# Editing a nanobody against RecX

The target was regulatory protein RecX from Ligilactobacillus agilis, possibly a single domain of it.

Target sequence: MQGDARKGAIEEYAARQSAYARQEERVKTIKGLVKLNFTKEQIIDFLTQNLNLSQQEADNAYNQAMATA

Starting nanobody, numbered sequentially rather than by an antibody scheme: QVQLQESGGGLVQAGGSLRLSCAASGRTDSVNAMGWFRQAPGKEREFVAAVFWKSGSAYYADSVKGRFTISRDNAKNTVFLQMNSLKPEDTAVYYCAGLGSGFFFGEADKYDYWGKGTQVTVSS

Predicted starting complex, target first:
Amino acid sequence: MQGDARKGAIEEYAARQSAYARQEERVKTIKGLVKLNFTKEQIIDFLTQNLNLSQQEADNAYNQAMATA
Amino acid sequence: QVQLQESGGGLVQAGGSLRLSCAASGRTDSVNAMGWFRQAPGKEREFVAAVFWKSGSAYYADSVKGRFTISRDNAKNTVFLQMNSLKPEDTAVYYCAGLGSGFFFGEADKYDYWGKGTQVTVSS
Repeated sequence: MQGDARKGAIEEYAARQSAYARQEERVKTIKGLVKLNFTKEQIIDFLTQNLNLSQQEADNAYNQAMATA
Repeated sequence: QVQLQESGGGLVQAGGSLRLSCAASGRTDSVNAMGWFRQAPGKEREFVAAVFWKSGSAYYADSVKGRFTISRDNAKNTVFLQMNSLKPEDTAVYYCAGLGSGFFFGEADKYDYWGKGTQVTVSS
């Protein structure tokens, strides 16, 4: 039981770190594409086609990246 | 682990066309996207075009949109850059590059594999 609880906590920590890494990479990618003059529509298309995001998820990711300056 | 070799460069008059090829070998299943970059004397290497293996989606720098087309051979590990309506400003060494991880195709520092380059010279 104690070993199972430790394993669960380690797995939760790893999952949180993976989520943060994915978000950070996503933000960097979106900002880089804006710097290269891709439009929002082109960036949304990229996110849905290559990162397997839904339209809504891509819209949210774009807005979040732009909000973090 | 991935070797890239460009071919098809040369001298062409303005308004003309060239088709560059990039043959990939080795562990090519580890590549997310293939891209073309170019570098003119005294300038930094700049993004030209990229294509993602899985989706087939292609992306272009503003300076080449409508004139250049990136494509891949379905049966081979080969990527092409069809360059039409060439201008003297397109004169550069063109490099094929492979993006092994991540998704930001527009920055040279993100690419893990590079060819040796092929010279394209466009005369007026």

No binding was measured here; every structure and outcome was computed.

## CDR2 and the target's F46, Q49 and N50

The first step, S57I in the nanobody's CDR2, ranked worse than the starting design. The serine had made a hydrogen bond to the target's Q49, which an isoleucine side chain cannot do. The variant had no reliable placement on the target, so I could only infer that a small polar residue suited this spot better.

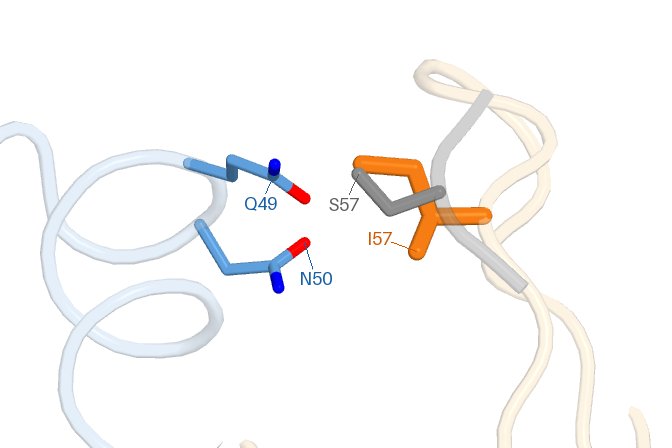
S57I near the target's Q49 and N50, with the old side chain in gray, the new one in orange and target residues in blue. These views use one predicted model apiece and draw its polar contacts as dashes; the discussion ignores those that don't recur across predictions.

With F52L, also in CDR2, the modelled interaction got much weaker. The phenylalanine had rested against the target's F46 and N50, and without it the binding mode became uncertain. Leucine kept the hydrophobic character, which suggested that the size and flat face of the ring mattered too.

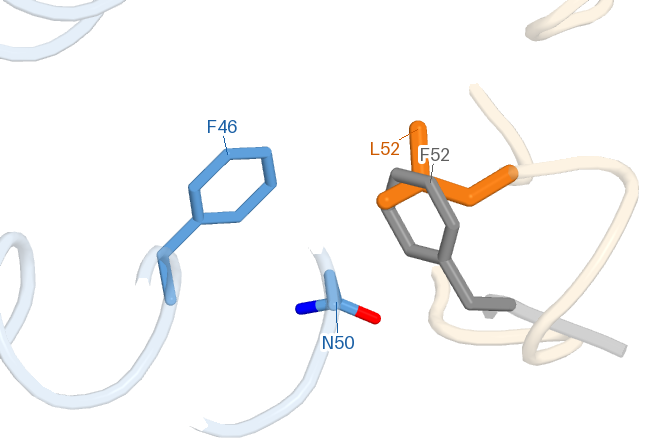
F52L beside the target's F46 and N50.

F52N+S57P+F105T was strongly disfavored by the calculation. Besides giving up the ring at 52 and the hydroxyl at 57, it removed a CDR3 phenylalanine that had lain against the target's L33, F38 and F46. No convincing complex emerged. Small polar side chains were probably poor cover for that hydrophobic patch, though the edits could not be judged separately.

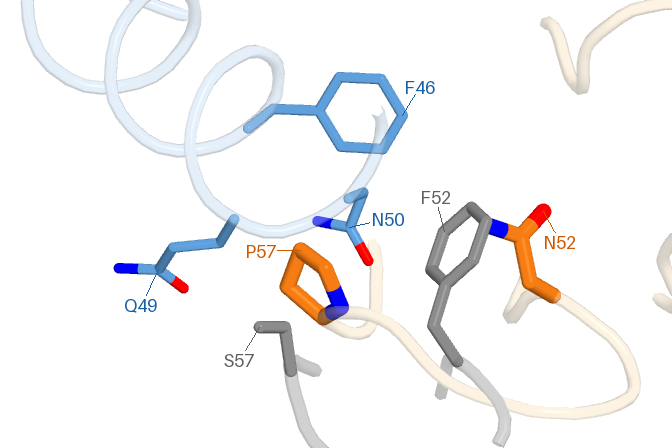
S57P and F52N with the target's F46, Q49 and N50.

Y59R ranked far below the running best, still the starting design. This CDR2 tyrosine had done two jobs, contacting the target's F38 and F46 while hydrogen bonding to N50. Arginine can donate hydrogen bonds, but its flexible, charged side chain was presumably a poor substitute for a ring beside those phenylalanines. Its own position could not be trusted.

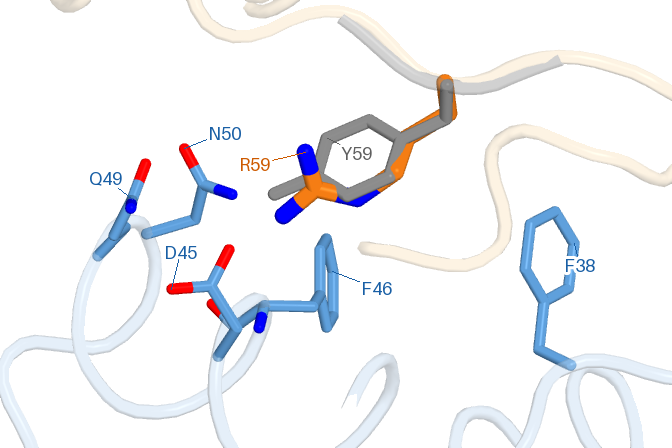
Y59R, laid onto the earlier design's pose, with the target's F38, D45, F46, Q49 and N50.

The next step combined S57T+Y59M+F104Y and ranked worse. Threonine kept a hydroxyl at 57, methionine took away both ring and hydroxyl at 59, and tyrosine added a hydroxyl to a CDR3 ring that had touched the target's T29, G32, L33 and L36. Losing Y59 was a plausible cause, but with several edits and no dependable pose I could not single it out.

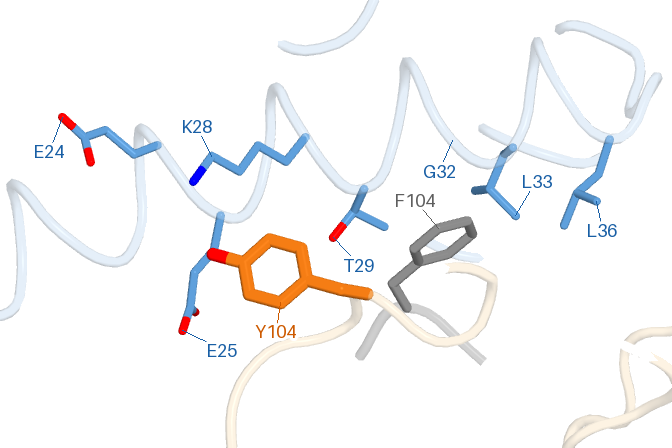
F104Y among target residues including K28, T29, G32, L33 and L36.

F52I weakened the modelled interaction, though less severely than leucine had. Again the arrangement on the target was unresolved. A second aliphatic residue falling short supported the idea that the target's F46 and N50 were better met by a phenyl ring.

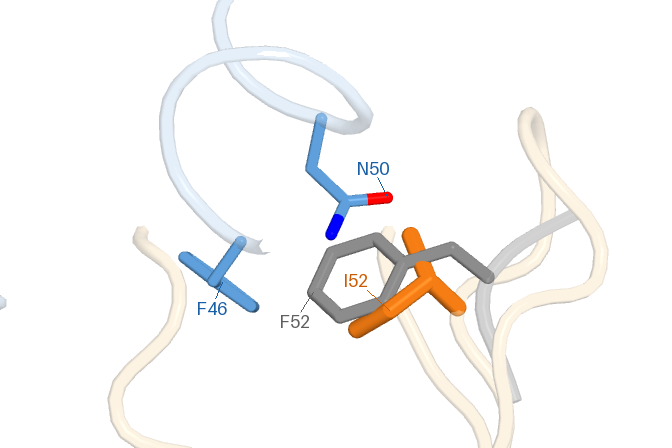
F52I next to the target's F46 and N50.

The calculation disfavored S55K+S57T. These CDR2 serines had hydrogen bonded to the target's N50 and Q49, respectively, and the variant found no well-defined pose. A long lysine or a branched threonine might have spoiled the geometry of those short-reach bonds, but neither was tested alone.

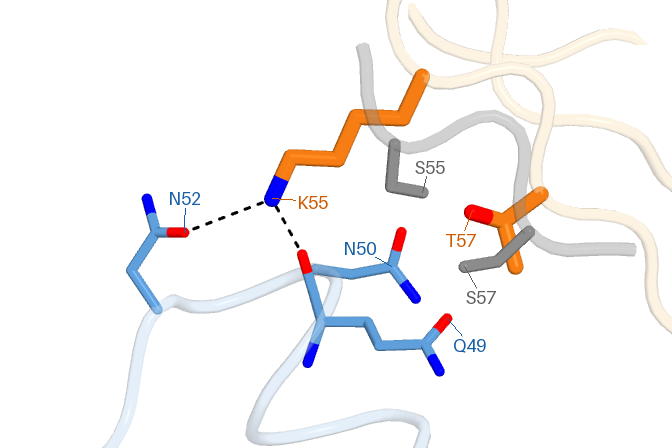
S55K and S57T with the target's Q49, N50 and N52.

A58T ranked better and became the running best. Neither alanine nor threonine at this CDR2 position touched the target consistently, so direct contacts did not explain the gain. In this design the neighboring S57 bonded to the target's N50 instead of Q49, perhaps reflecting a small adjustment of the loop.

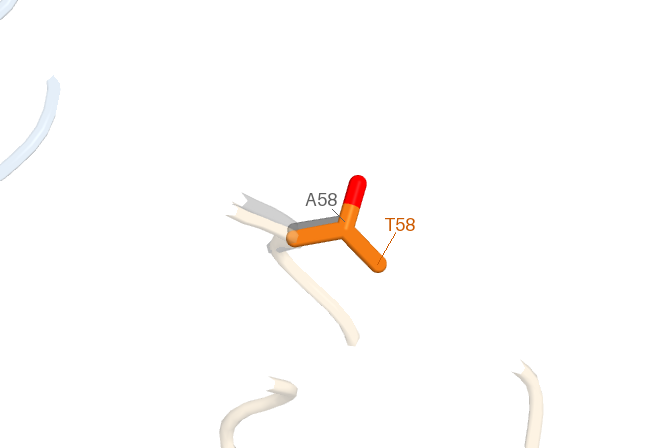
A58T, with no target residue close enough to be drawn.

On that background, S57Y made the modelled interaction far weaker. Tyrosine still offered a hydroxyl, but much farther from the backbone than the serine hydroxyl that had reached the target's N50, and the complex was no longer placed with confidence. Every replacement tried at 57 had been bulkier than serine, so limited room seemed a reasonable reading.

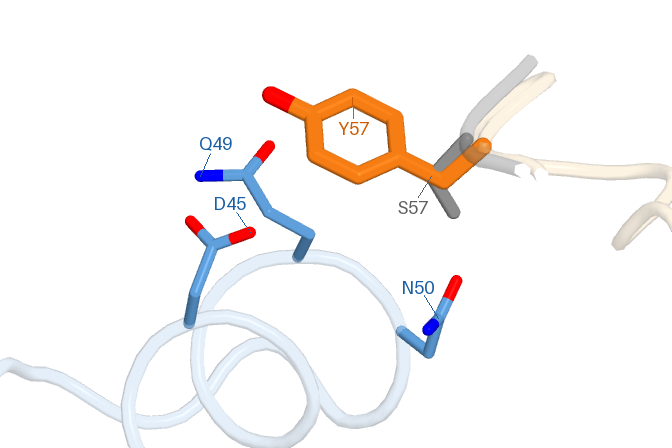
S57Y near the target's D45, Q49 and N50.

## CDR3, its surroundings and the target helix around K28

F104Y+K110E, both in CDR3, was favored by the calculation and became the running best. The ring at 104 stayed against the target's T29, G32 and L33, gave up L36 and gained a hydrogen bond to the backbone of G32. K110 had made no lasting contact, whereas E110 leaned on the target's K28 and formed a salt bridge with it, despite lying near the like-charged E25. The nanobody's framework residue D62 also picked up a hydrogen bond to the target's N37.

Turning a lysine into a partner for K28 made chemical sense, but the credit belonged to the pair. F104Y had already appeared in a design that ranked worse, so its value alone remained open.

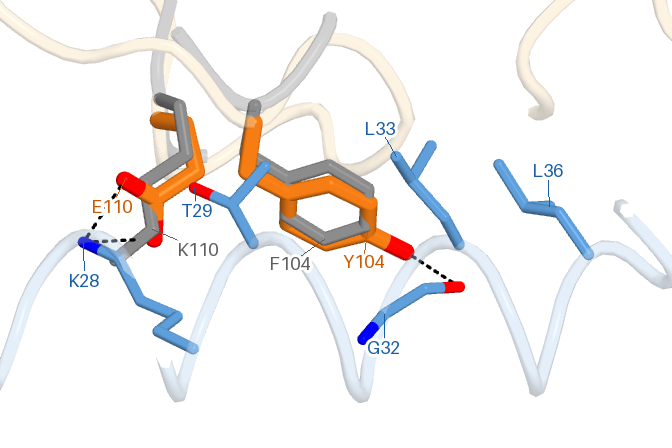
F104Y and K110E with the target's K28, T29, G32, L33 and L36.

T58A+A108S left the ranking essentially unchanged and was not kept. Neither 58 nor the CDR3 position 108 engaged the target steadily, before or after. Elsewhere, the nanobody's S57 switched from N50 back to Q49 and F105 reached L36, while D62 lost its bond to N37 and Y104 lost contact with L33. These shifts may have offset one another, and T58 no longer looked essential.

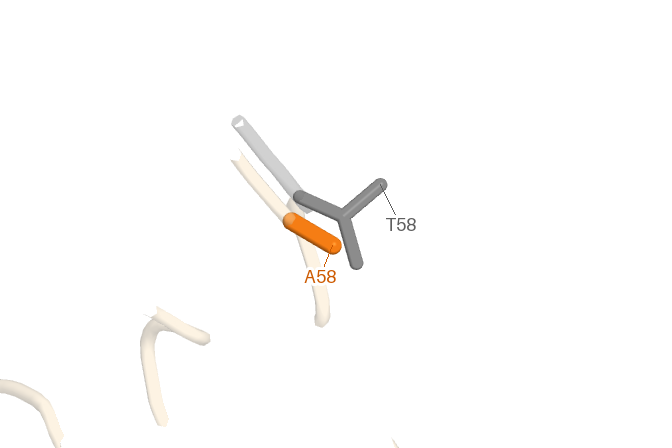
T58A, shown without target residues because none lay close enough.

With V31S+T58A+E107G the modelled interaction got stronger, and this became the running best, restoring the original alanine at 58. None of these positions, in CDR1, CDR2 and CDR3 respectively, had a persistent target contact in either form. The nanobody's S57 again traded N50 for Q49, and Y104 lost its bond to the G32 backbone, so that bond was evidently dispensable. The contacts did not account for the improvement. Glycine might have let CDR3 settle more comfortably, but no edit was isolated.

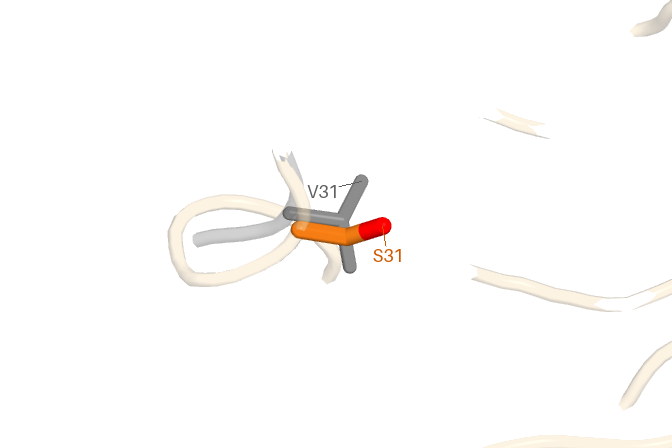
V31S, with no target residue near enough to appear.

## The aromatic side chains of CDR2 and CDR3

F52L, now made on this running best, ranked far worse. This time the pose could be read, and leucine still touched the target's F46 and N50. The differences lay around it: the nanobody's S57 and Y59 both lost hydrogen bonds to Q49, Y104 shifted from T29 to K28, and the framework F47 met the target's L36. I inferred that the phenylalanine helped seat the nanobody so that its neighbors could make their own contacts.

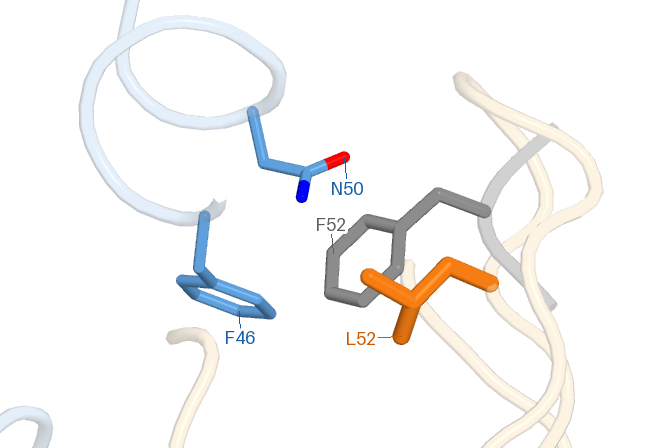
F52L against the target's F46 and N50.

For F52Y+Y104D, the modelled interaction was much weaker. Tyrosine at 52 kept the contacts with the target's F46 and N50, but aspartate at 104 only grazed E25, K28, T29 and G32, where the ring had sat against the helix. The nanobody's Y59 also lost its bond to Q49, and F47 again reached L36. A short acid replacing a ring near the target's E25 was the likelier culprit, although the added hydroxyl at 52 could not be cleared.

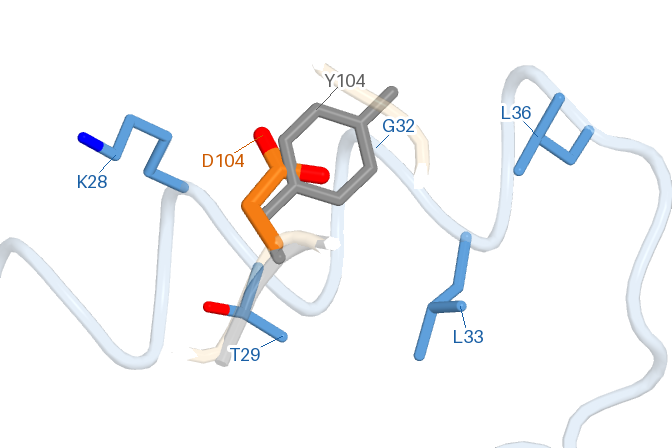
Y104D with the target's K28, T29, G32, L33 and L36.

F52D+Y104H+F105Q ranked far worse than the running best and gave no credible pose. Rings that had covered the target's T29, G32, L33, F38, F46 and N50 all became more polar side chains, one of them charged. Burying such groups against a largely nonpolar surface probably cost too much, though the share of each edit was unknown.

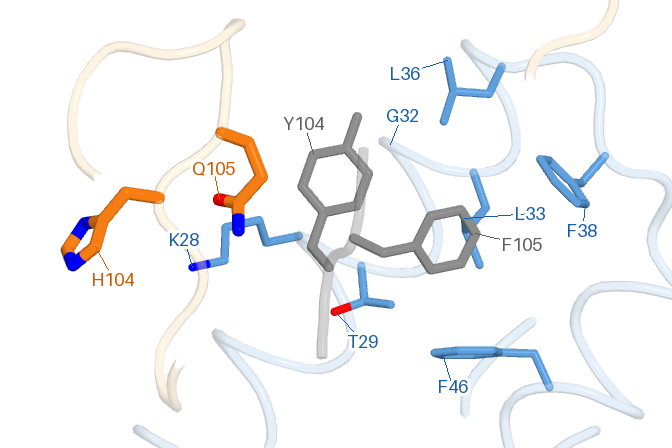
Y104H and F105Q, laid onto the earlier design's pose, with target residues including T29, L33, F38 and F46.

The calculation heavily disfavored F103M+Y104G+F105L, which removed the run of rings in CDR3. F103 had nestled against the target's F46, N50 and L51, with its backbone hydrogen bonded to E25, while Y104 and F105 had covered the surface around L33. The variant could not be positioned reliably. Methionine and leucine preserved hydrophobicity, but glycine removed a side chain altogether, so this spoke for the aromatic cluster as a whole rather than any one member.

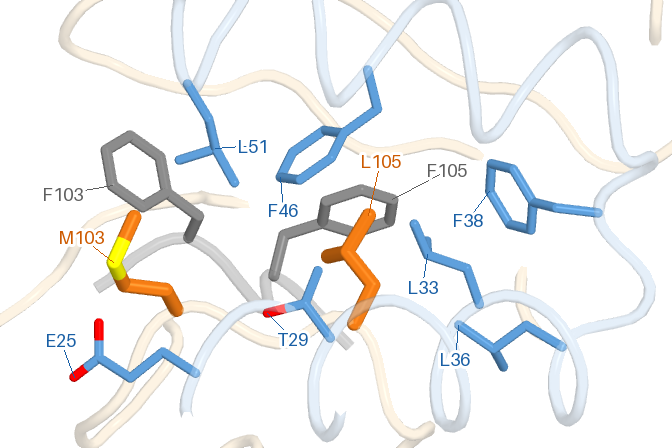
F103M and F105L with target residues including L33, F38, F46 and L51.

## The whole interface

The best design overall carried V31S+F104Y+E107G+K110E. It ranked far better than the start, and its predicted interface was moderately confident.

Final sequence: QVQLQESGGGLVQAGGSLRLSCAASGRTDSSNAMGWFRQAPGKEREFVAAVFWKSGSAYYADSVKGRFTISRDNAKNTVFLQMNSLKPEDTAVYYCAGLGSGFYFGGADEYDYWGKGTQVTVSS

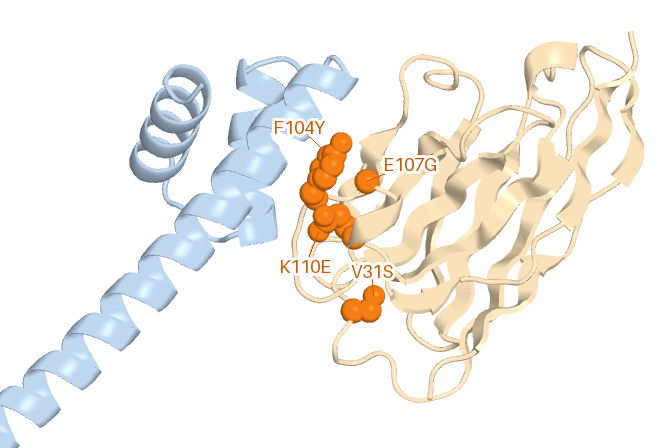
The final complex, with the target in pale blue, the nanobody in pale orange and side chains differing from the start as orange spheres.

The predictions favored aromatic cover for the target's hydrophobic patch around L33, F38, F46 and L51. On the nanobody, that meant F52 against F46 and N50, Y59 against F38 and F46 while bonding to Q49 and N50, and F103 and F105 from CDR3. Position 104 accommodated phenylalanine or tyrosine against the helix at T29, G32 and L33. Single edits supported F52 and Y59 directly, whereas the case for the CDR3 rings rested on combinations.

Around that core, the calculation favored small polar side chains, with the nanobody's S55 and S57 bonding to the target's N50 and Q49. The preferred design also had acids at the edge, E110 paired with the target's K28 and D62 with N37, though neither was tested alone. The changes to avoid, by these predictions, were aliphatic replacements at 52, arginine at 59, bulk at 57, and swapping the interface rings for small or polar residues. Gains came from keeping the rings and editing around them, sometimes at positions with no steady target contact.